# A nanobody against a leucine-rich repeat protein from Vigna

A tyrosine on one of the target's β-strands, with an arginine and a cysteine nearby, is the landmark of this site. The target is the disease resistance R13L4/SHOC-2-like LRR domain-containing protein from Vigna, possibly just one domain of it, and the binder is a 121-residue nanobody.

Target sequence: MLEGLTSLRTLDIHYCKKLKSLSEGVRHLAHLESLKIIDCPELMDLSSNMRQLTALQFVSISGYSTLPYGFQRVPFLRTLAITNCRSISLSDWVGDMTTLERLSIRNCEELRSLPSSIQRLINLSYLTIYCCPHLQERCKRETGEDWQYINHIPQLGLYP

Starting nanobody: QVQLVESGGGLVQAGGSLRLSCAASGFTSDDLLERWYRQAPGKEREWVAAINVIRDKTYYADSVKGRFTISRDNAKNTVYLQMNSLKPEDTAVYYCNVVDFKNPYKPSDYWGQGTQVTVSA

A model of the two together, with the target as the first chain:
């Protein structure tokens, strides 16, 4: 279905309440650089689409209860922006996105903690956390319970 | 060109009040996080308060909760910091800061020049 769109550089998927998986054709978007998923709460597992997306560098996910599984399969993912997440935690597989250079977490008011696996993101140069009150407390310099997981990251934009 | 201009600083006795203003111009987006920071002599700059413009939500550092109130006049693109029950410990240069999320992958961060607040015993 999407195979005729192989030149596509940006794919925005918005307000798809019943969408449970992406089309098999998505794996053929060889030039796709940016993927935005907004308010698709039933998308839970994207791993079958992600491995072949060799141009994909920018992913933005907004308005979800649980971060969809599979972004650790993207071979060259550089930037992940997580916005308006209703979950209390991020899954351990987040630490498998080892190519990631920038992580932005915004407006995730229920998110209580970072997984310890974030230490495995050895290429992470920027971590920004905005408007996430529980994470603000957990990531306080030297005193926060999660400080030990992030203190090696060169650029930290913590606090609102 | 983005500009942030603080005003309203000055000298006040402990227990008094001041209202700081930050007039913002040059922003083409309303997806903004507007913040106040302060830096006392010999100390690191510290966060004081924030307002998320679109979500209309406010946040405060523990040291100022109940005494300081951040607010915004959308018509004037001006953010305010109402500082009540001031203590000598509040003496600092206060800075306005805005984070613009127009590009969610690389938000832009802007600072004003600062305004002095001095609280005498």
């Amino acid at each position: 279905m999407l195979e005729g769109l192989t030149s596509l550089r940006t794919l925005d998927i918005h307000y798809c309440k019943k969408l449970k998986s992406l089309s098999e054709g998505v794996r053929h978007l060889a030039h796709l650089e940016s993927l935005k998923i907004i308010d698709c709460p039933e998308l839970m597992d994207l791993s079958s689409n992600m491995r072949q997306l060799t141009a994909l560098q920018f992913v933005s996910i907004s308005g979800y209860s649980t971060l969809p599984y599979g972004f650790q399969r993207v071979p060259f993912l550089r930037t992940l922006a997580i916005t308006n997440c209703r979950s209390i935690s991020l899954s351990d597989w987040v630490g498998d996105m080892t190519t990631l250079e920038r992580l932005s977490i915004r407006n995730c008011e229920e998110l209580r903690s970072l997984p310890s696996s974030i230490q495995r993101l050895i290429n992470l140069s920027y971590l920004t956390i905005y408007c996430c009150p529980h994470l603000q407390e957990r990531c306080k310099r030297e005193t926060g319970e999660d400080w030990q997981y992030i203190n090696h990251i060169p650029q930290l934009g913590l606090y609102p | 060109q983005v500009q942030l201009v603080e005003s309203g600083g000055g000298l006040v006795q402990a227990g008094g009040s001041l209202r700081l203003s930050c007039a913002a111009s040059g922003f083409t987006s309303d997806d903004l996080l507007e913040r106040w920071y302060r830096q006392a002599p010999g100390k690191e700059r510290e966060w004081v308060a924030a307002i998320n413009v679109i979500r209309d939500k406010t946040y405060y550092a523990d040291s100022v909760k109940g005494r300081f109130t951040i607010s915004r006049d959308n018509a004037k693109n001006t953010v305010y910091l109402q500082m009540n029950s001031l203590k000598p410990e509040d003496t600092a240069v206060y800075y306005c800061n805005v984070v613009d999320f127009k590009n969610p992958y690389k938000p832009s961060d802007y600072w004003g020049q600062g305004t002095q607040v001095t609280v005498s015993a």

All structures and binding outcomes here are computational predictions, with no experimental measurement behind them. Residues are numbered sequentially along each chain, without an antibody numbering scheme. Every mutation is in the binder, and each mutant is made from the best design so far and compared with it.

## 1. R35F/R55L/V99Y

In the starting design, binder Arg35 (CDR1) lies against target Pro160 and hydrogen-bonds to its backbone. Binder Arg55 (CDR2) touches target Asn107, and binder Val99 (CDR3) touches target Tyr130.

The combination is predicted to be strongly deleterious, leaving no reliable placement for the nanobody. Losing two charged side chains or crowding the tyrosine could each contribute.

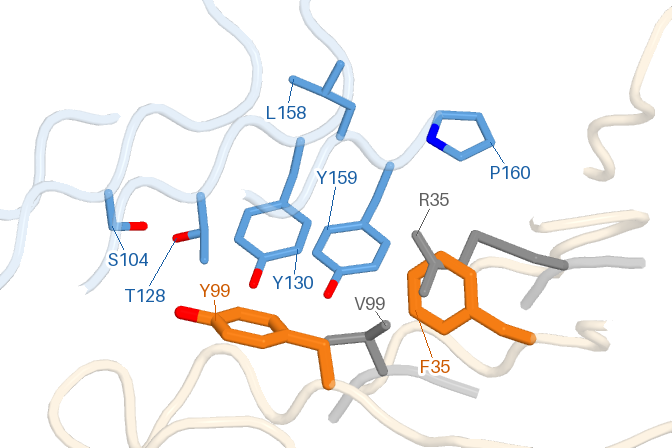
R35F and V99Y near target Tyr130, Tyr159 and Pro160, with old side chains gray, new ones orange and target residues blue. Only one of the repeated predictions is pictured each time, with dashes for its possible hydrogen bonds; the discussion ignores those that don't recur across predictions.

## 2. L33W/N52W/F101Y

Binder Leu33 (CDR1) rests against target Tyr130, Cys131 and Pro160. Binder Asn52 (CDR2) hydrogen-bonds to target Asn107 and touches Cys131, while binder Phe101 (CDR3) lies against target Arg106 and Tyr130.

The predicted effect is severely deleterious, and the binding mode becomes uncertain. Two tryptophans may be more than the space around Cys131 can take.

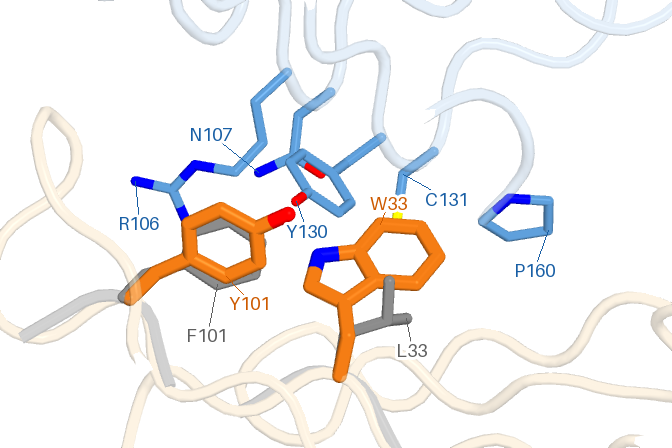
L33W and F101Y laid onto the earlier pose, near target Arg106, Tyr130 and Cys131.

## 3. L33M/F101D/K106W

Binder Leu33 and Phe101 share target Tyr130. Binder Lys106 (CDR3) touches target Arg102, bringing like charges together.

This mutant is predicted to be highly deleterious, with no trustworthy complex. Any relief of repulsion may be outweighed by trading the phenyl ring for a small, charged aspartate, though the mutations cannot be separated.

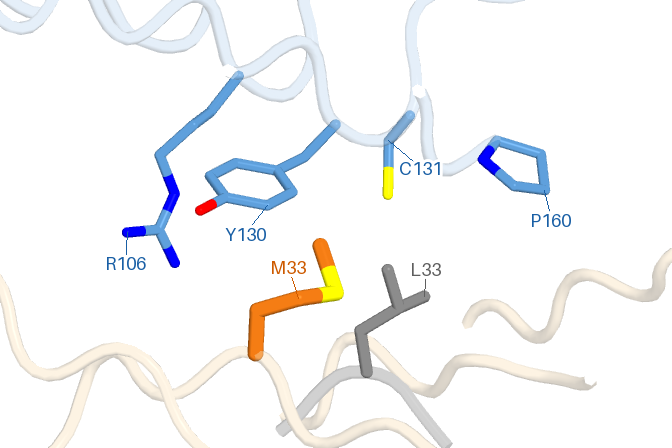
L33M beside target Arg106, Tyr130, Cys131 and Pro160.

## 4. R35Q/F101Y/K106I

These mutations replace the binder's Arg35 at target Pro160, its Phe101 at target Arg106 and Tyr130, and its Lys106 at target Arg102.

Together they are predicted to be strongly deleterious, and the nanobody finds no convincing position. The tyrosine adds only a hydroxyl, and the contacts don't reveal which change is responsible.

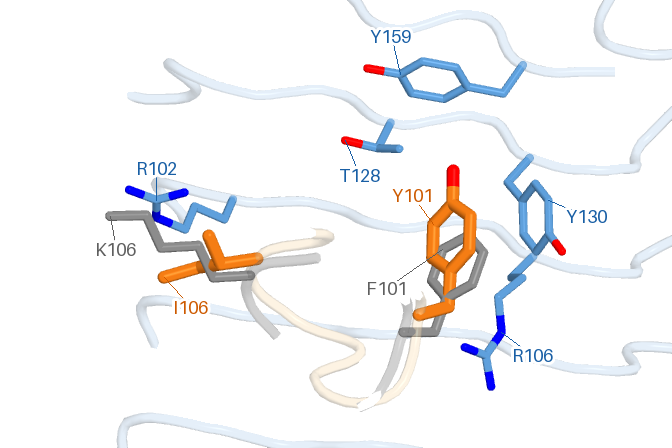
F101Y and K106I near target Arg102, Arg106 and Tyr130.

## 5. F101I

Only binder Phe101 changes, exchanging the ring that meets target Arg106 and Tyr130 for a branched aliphatic group.

That is enough for a severely deleterious prediction, with no dependable pose. Hydrophobicity alone apparently does not suffice. A flat ring probably suits both the arginine's guanidinium group and the tyrosine.

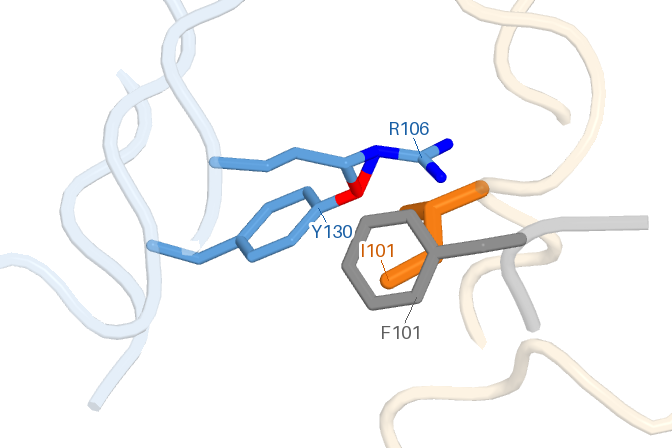
F101I next to target Arg106 and Tyr130.

## 6. L33A/F101W/Y105S

Alongside binder Leu33 and Phe101, both on target Tyr130, this mutant changes binder Tyr105 (CDR3). That residue hydrogen-bonds to target Ser34 and spreads over Lys36, Phe58, Val59, Ser60 and Thr79.

The set is predicted to be highly deleterious, and the interface is left undefined. Alanine and serine give up considerable surface, which a larger ring at 101 may be unable to replace.

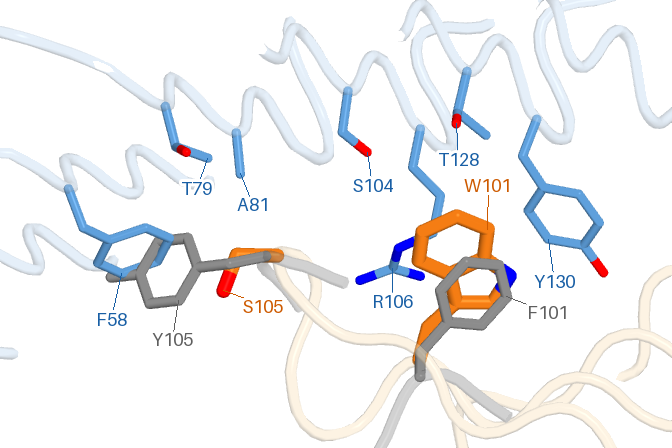
Y105S and F101W near target Phe58, Thr79, Arg106 and Tyr130.

## 7. D31Q/R35E/Y59W

Binder Asp31 (CDR1) forms a salt bridge with target Arg106, binder Arg35 bonds to the target's Pro160 backbone, and binder Tyr59 (CDR2) covers target Cys131 and Pro160.

A strongly deleterious effect is predicted, without a credible docked structure. Losing the salt bridge, reversing a charge and enlarging the ring are all plausible causes.

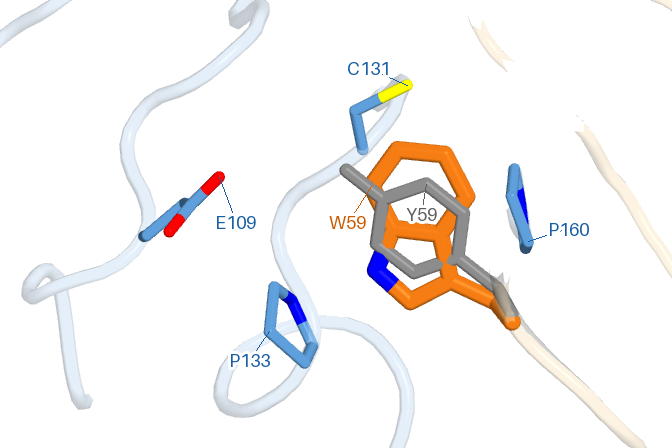
Y59W laid onto the earlier pose, near target Glu109, Cys131 and Pro160.

## 8. P107E

Binder Pro107, in CDR3, has no persistent contact with the target.

Glutamate here is predicted to be beneficial, and this becomes the best design so far. It lies against target Tyr130 and hydrogen-bonds to it, while binder Pro104 now reaches target Ser60. Binder Leu33 and Arg35 both let go of target Pro160, so those contacts appear dispensable. The gain probably comes from the new polar contact, perhaps helped by freeing the loop from a proline.

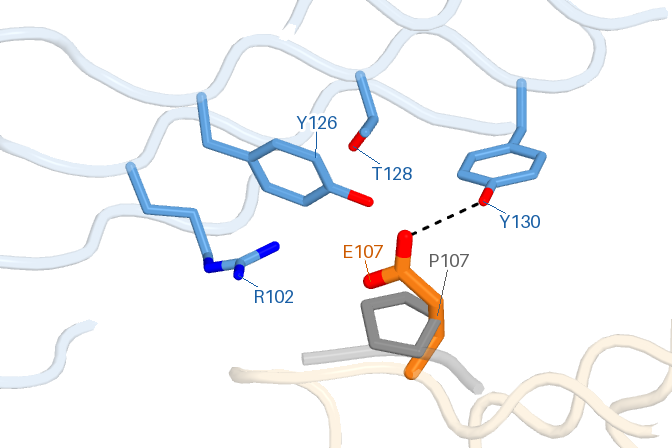
P107E near target Arg102, Tyr126, Thr128 and Tyr130.

## 9. R55G

With P107E in place, binder Arg55 hydrogen-bonds to target Asn84, touches Asn107 and forms a salt bridge with target Glu109.

Removing its side chain is predicted to be severely deleterious, and no clear pose remains. In this background, the arginine seems to anchor CDR2 to a polar patch.

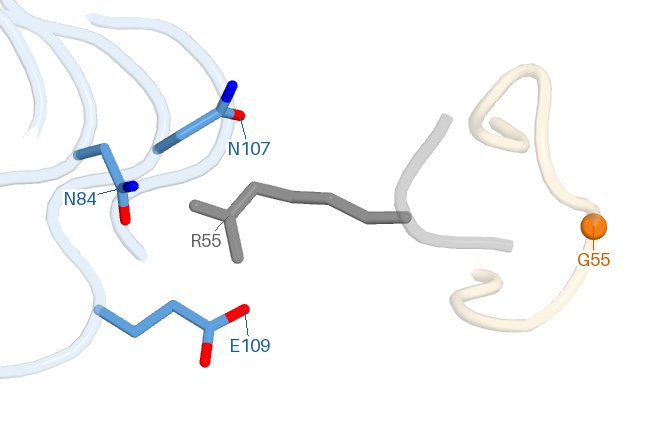
R55G laid onto the earlier pose, near target Asn84, Asn107 and Glu109.

## 10. N52F

Binder Asn52 currently hydrogen-bonds to target Asn107.

The mutation is predicted to be neutral and is not kept. The phenylalanine lies against target Arg106, Asn107 and Cys131, and binder Tyr59 picks up a hydrogen bond to Asn107. Binder Arg55 leaves Asn107 and engages target Asp39 and Ser62, while binder Lys57 and Pro104 lose their packing against target Glu109 and Ser60, respectively. Gains and losses seem to cancel.

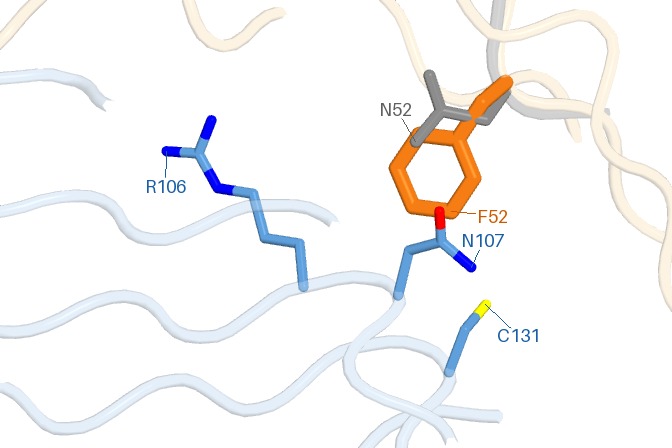
N52F beside target Arg106, Asn107 and Cys131, with the old binder laid onto the new pose.

## 11. I54R

Binder Ile54 sits in CDR2, next to Arg55, and makes no lasting contact with the target.

The prediction for arginine is strongly deleterious, with the nanobody's position left in doubt. The contacts don't explain this, although adjacent positive charges might disturb the loop.

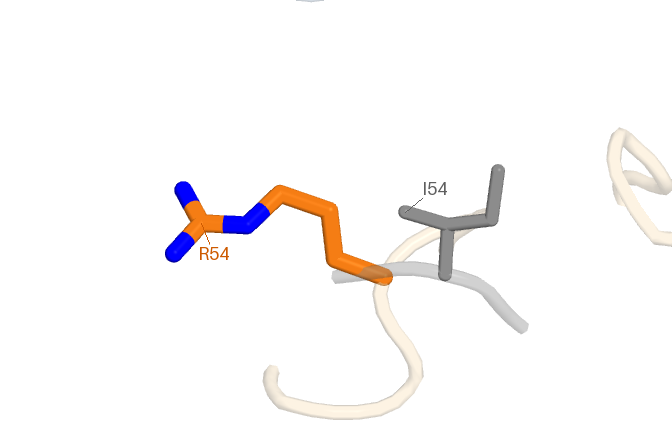
I54R laid onto the earlier pose, with no target residue close enough to draw.

## 12. R55S

A short polar side chain replaces binder Arg55, which engages target Asn84, Asn107 and Glu109.

Serine is predicted to be deleterious. It holds no stable contact with the target, presumably lacking the reach and charge that this version of CDR2 uses.

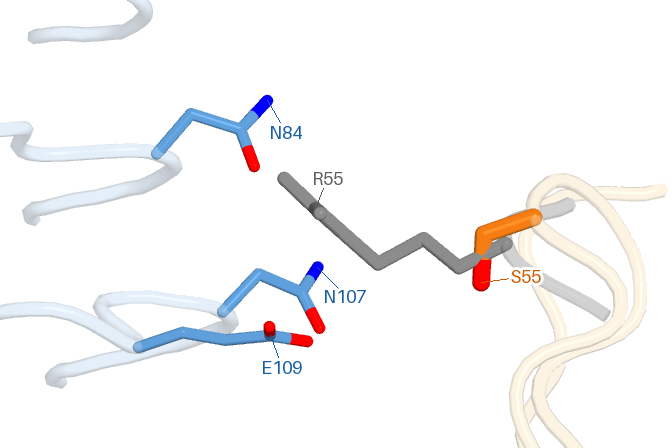
R55S near target Asn84, Asn107 and Glu109.

## 13. A50T/Y59I/E107S

Binder Ala50 (CDR2) touches target Pro160, binder Tyr59 touches target Cys131, and binder Glu107 hydrogen-bonds to target Tyr130 and lies against it.

This trio is predicted to be highly deleterious, giving no reliable complex. Giving up the glutamate probably costs something, but the lost ring or the bulkier threonine could also matter.

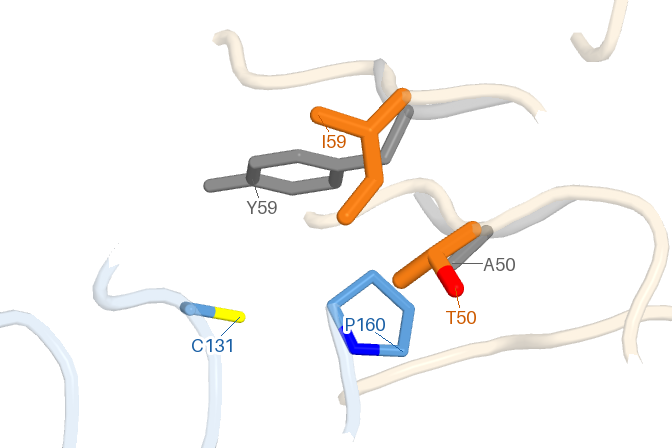
Y59I and A50T laid onto the earlier pose, near target Cys131 and Pro160.

## 14. N52F/D56G/P104R

Binder Asn52 hydrogen-bonds to target Asn107, binder Asp56 (CDR2) has no regular target partner, and binder Pro104 (CDR3) touches target Ser60.

The combination is predicted to be beneficial, and all three mutations join P107E in the best design so far. The pose shifts. Binder Arg104 forms a salt bridge with target Glu33, lies along Ser34 and Phe58, and makes a backbone hydrogen bond with Thr79, while binder Tyr105 gives up target Ser34 and Val59. Binder Phe52, Arg55 and Tyr59 make the same new contacts as in mutant 10, and Gly56 makes none.

Since N52F alone is predicted to be neutral, Arg104 is an attractive explanation, but its effect is not separated from that of the other two.

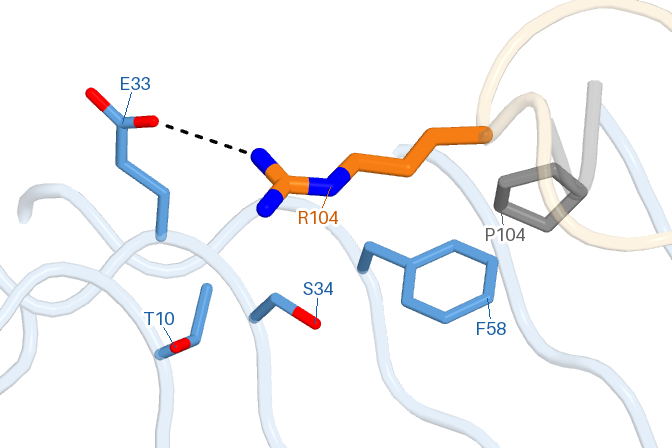
P104R near target Glu33, Ser34 and Phe58, with the old binder laid onto the new pose.

## 15. I54R/R55G/D109E

Binder Arg55 now forms a salt bridge with target Asp39, hydrogen-bonds to Ser62 and touches Asn84. Binder Ile54 and Asp109 (CDR3) have no consistent target contacts.

These mutations are predicted to be beneficial and are carried forward. Binder Arg54 lies against target Ile38, while binder Gly55 and Glu109 stay clear of the target. Binder Glu107 loses a salt bridge it had been making with target Arg106.

I54R and R55G are each predicted to be strongly deleterious alone in the earlier background. Together they move the arginine along by one position, preserving the loop's charge, and the glycine may help the loop adjust. The shifted pose or D109E could also contribute, as the contacts alone don't account for the gain.

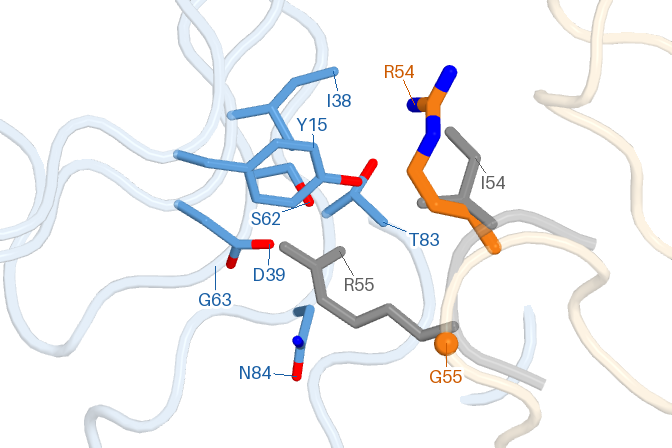
R55G and I54R near target Ile38, Asp39, Ser62 and Asn84.

## 16. L33G

Binder Leu33 rests against target Tyr130 and Cys131.

Glycine is predicted to be severely deleterious, and the binding mode is no longer well defined. It probably leaves a gap at this hydrophobic patch and may also loosen CDR1.

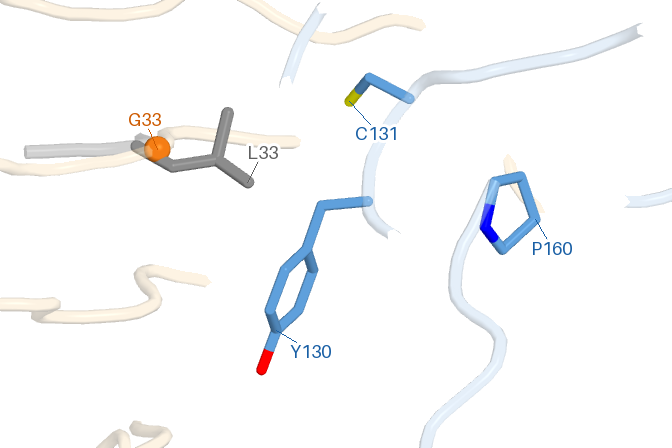
L33G near target Tyr130, Cys131 and Pro160.

## What this target wants

The best design overall is mutant 15, carrying N52F/I54R/R55G/D56G/P104R/P107E/D109E. It is predicted to be far better than the start, with a confidently modelled interface.

Final nanobody: QVQLVESGGGLVQAGGSLRLSCAASGFTSDDLLERWYRQAPGKEREWVAAIFVRGGKTYYADSVKGRFTISRDNAKNTVYLQMNSLKPEDTAVYYCNVVDFKNRYKESEYWGQGTQVTVSA

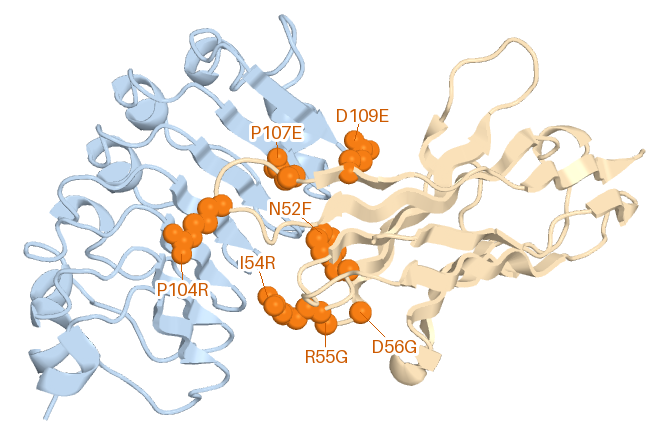
The final complex, with the target pale blue, the binder pale orange and side chains that differ from the start as orange spheres.

The predictions favor a hydrophobic core around target Tyr130, Cys131 and Arg106. Binder Leu33 and Phe101 have the clearest support, from single mutations: keep a substantial hydrophobic side chain at 33 and a phenyl ring at 101. Binder Val99, Phe52 and Tyr59 extend this core, and framework Trp47 covers target Pro160, though their individual value is less certain.

Around the core, the predictions favor long polar side chains and complementary charges. Binder Glu107, the only individually isolated gain, ends up against target Tyr130 and hydrogen-bonded to Thr128. Binder Asp31 pairs with target Arg106, binder Lys57 with target Glu109, and binder Arg104 with target Glu33. CDR2 appears to prefer one arginine at either 54 or 55, depending on its surroundings.

The predictions argue against stripping the side chain from 33, putting isoleucine at 101, or leaving positions 54 and 55 with two arginines or none. Every combination that alters binder Leu33 or Phe101 is also predicted to be strongly deleterious, so new contacts are better sought at the rim, with that core left intact.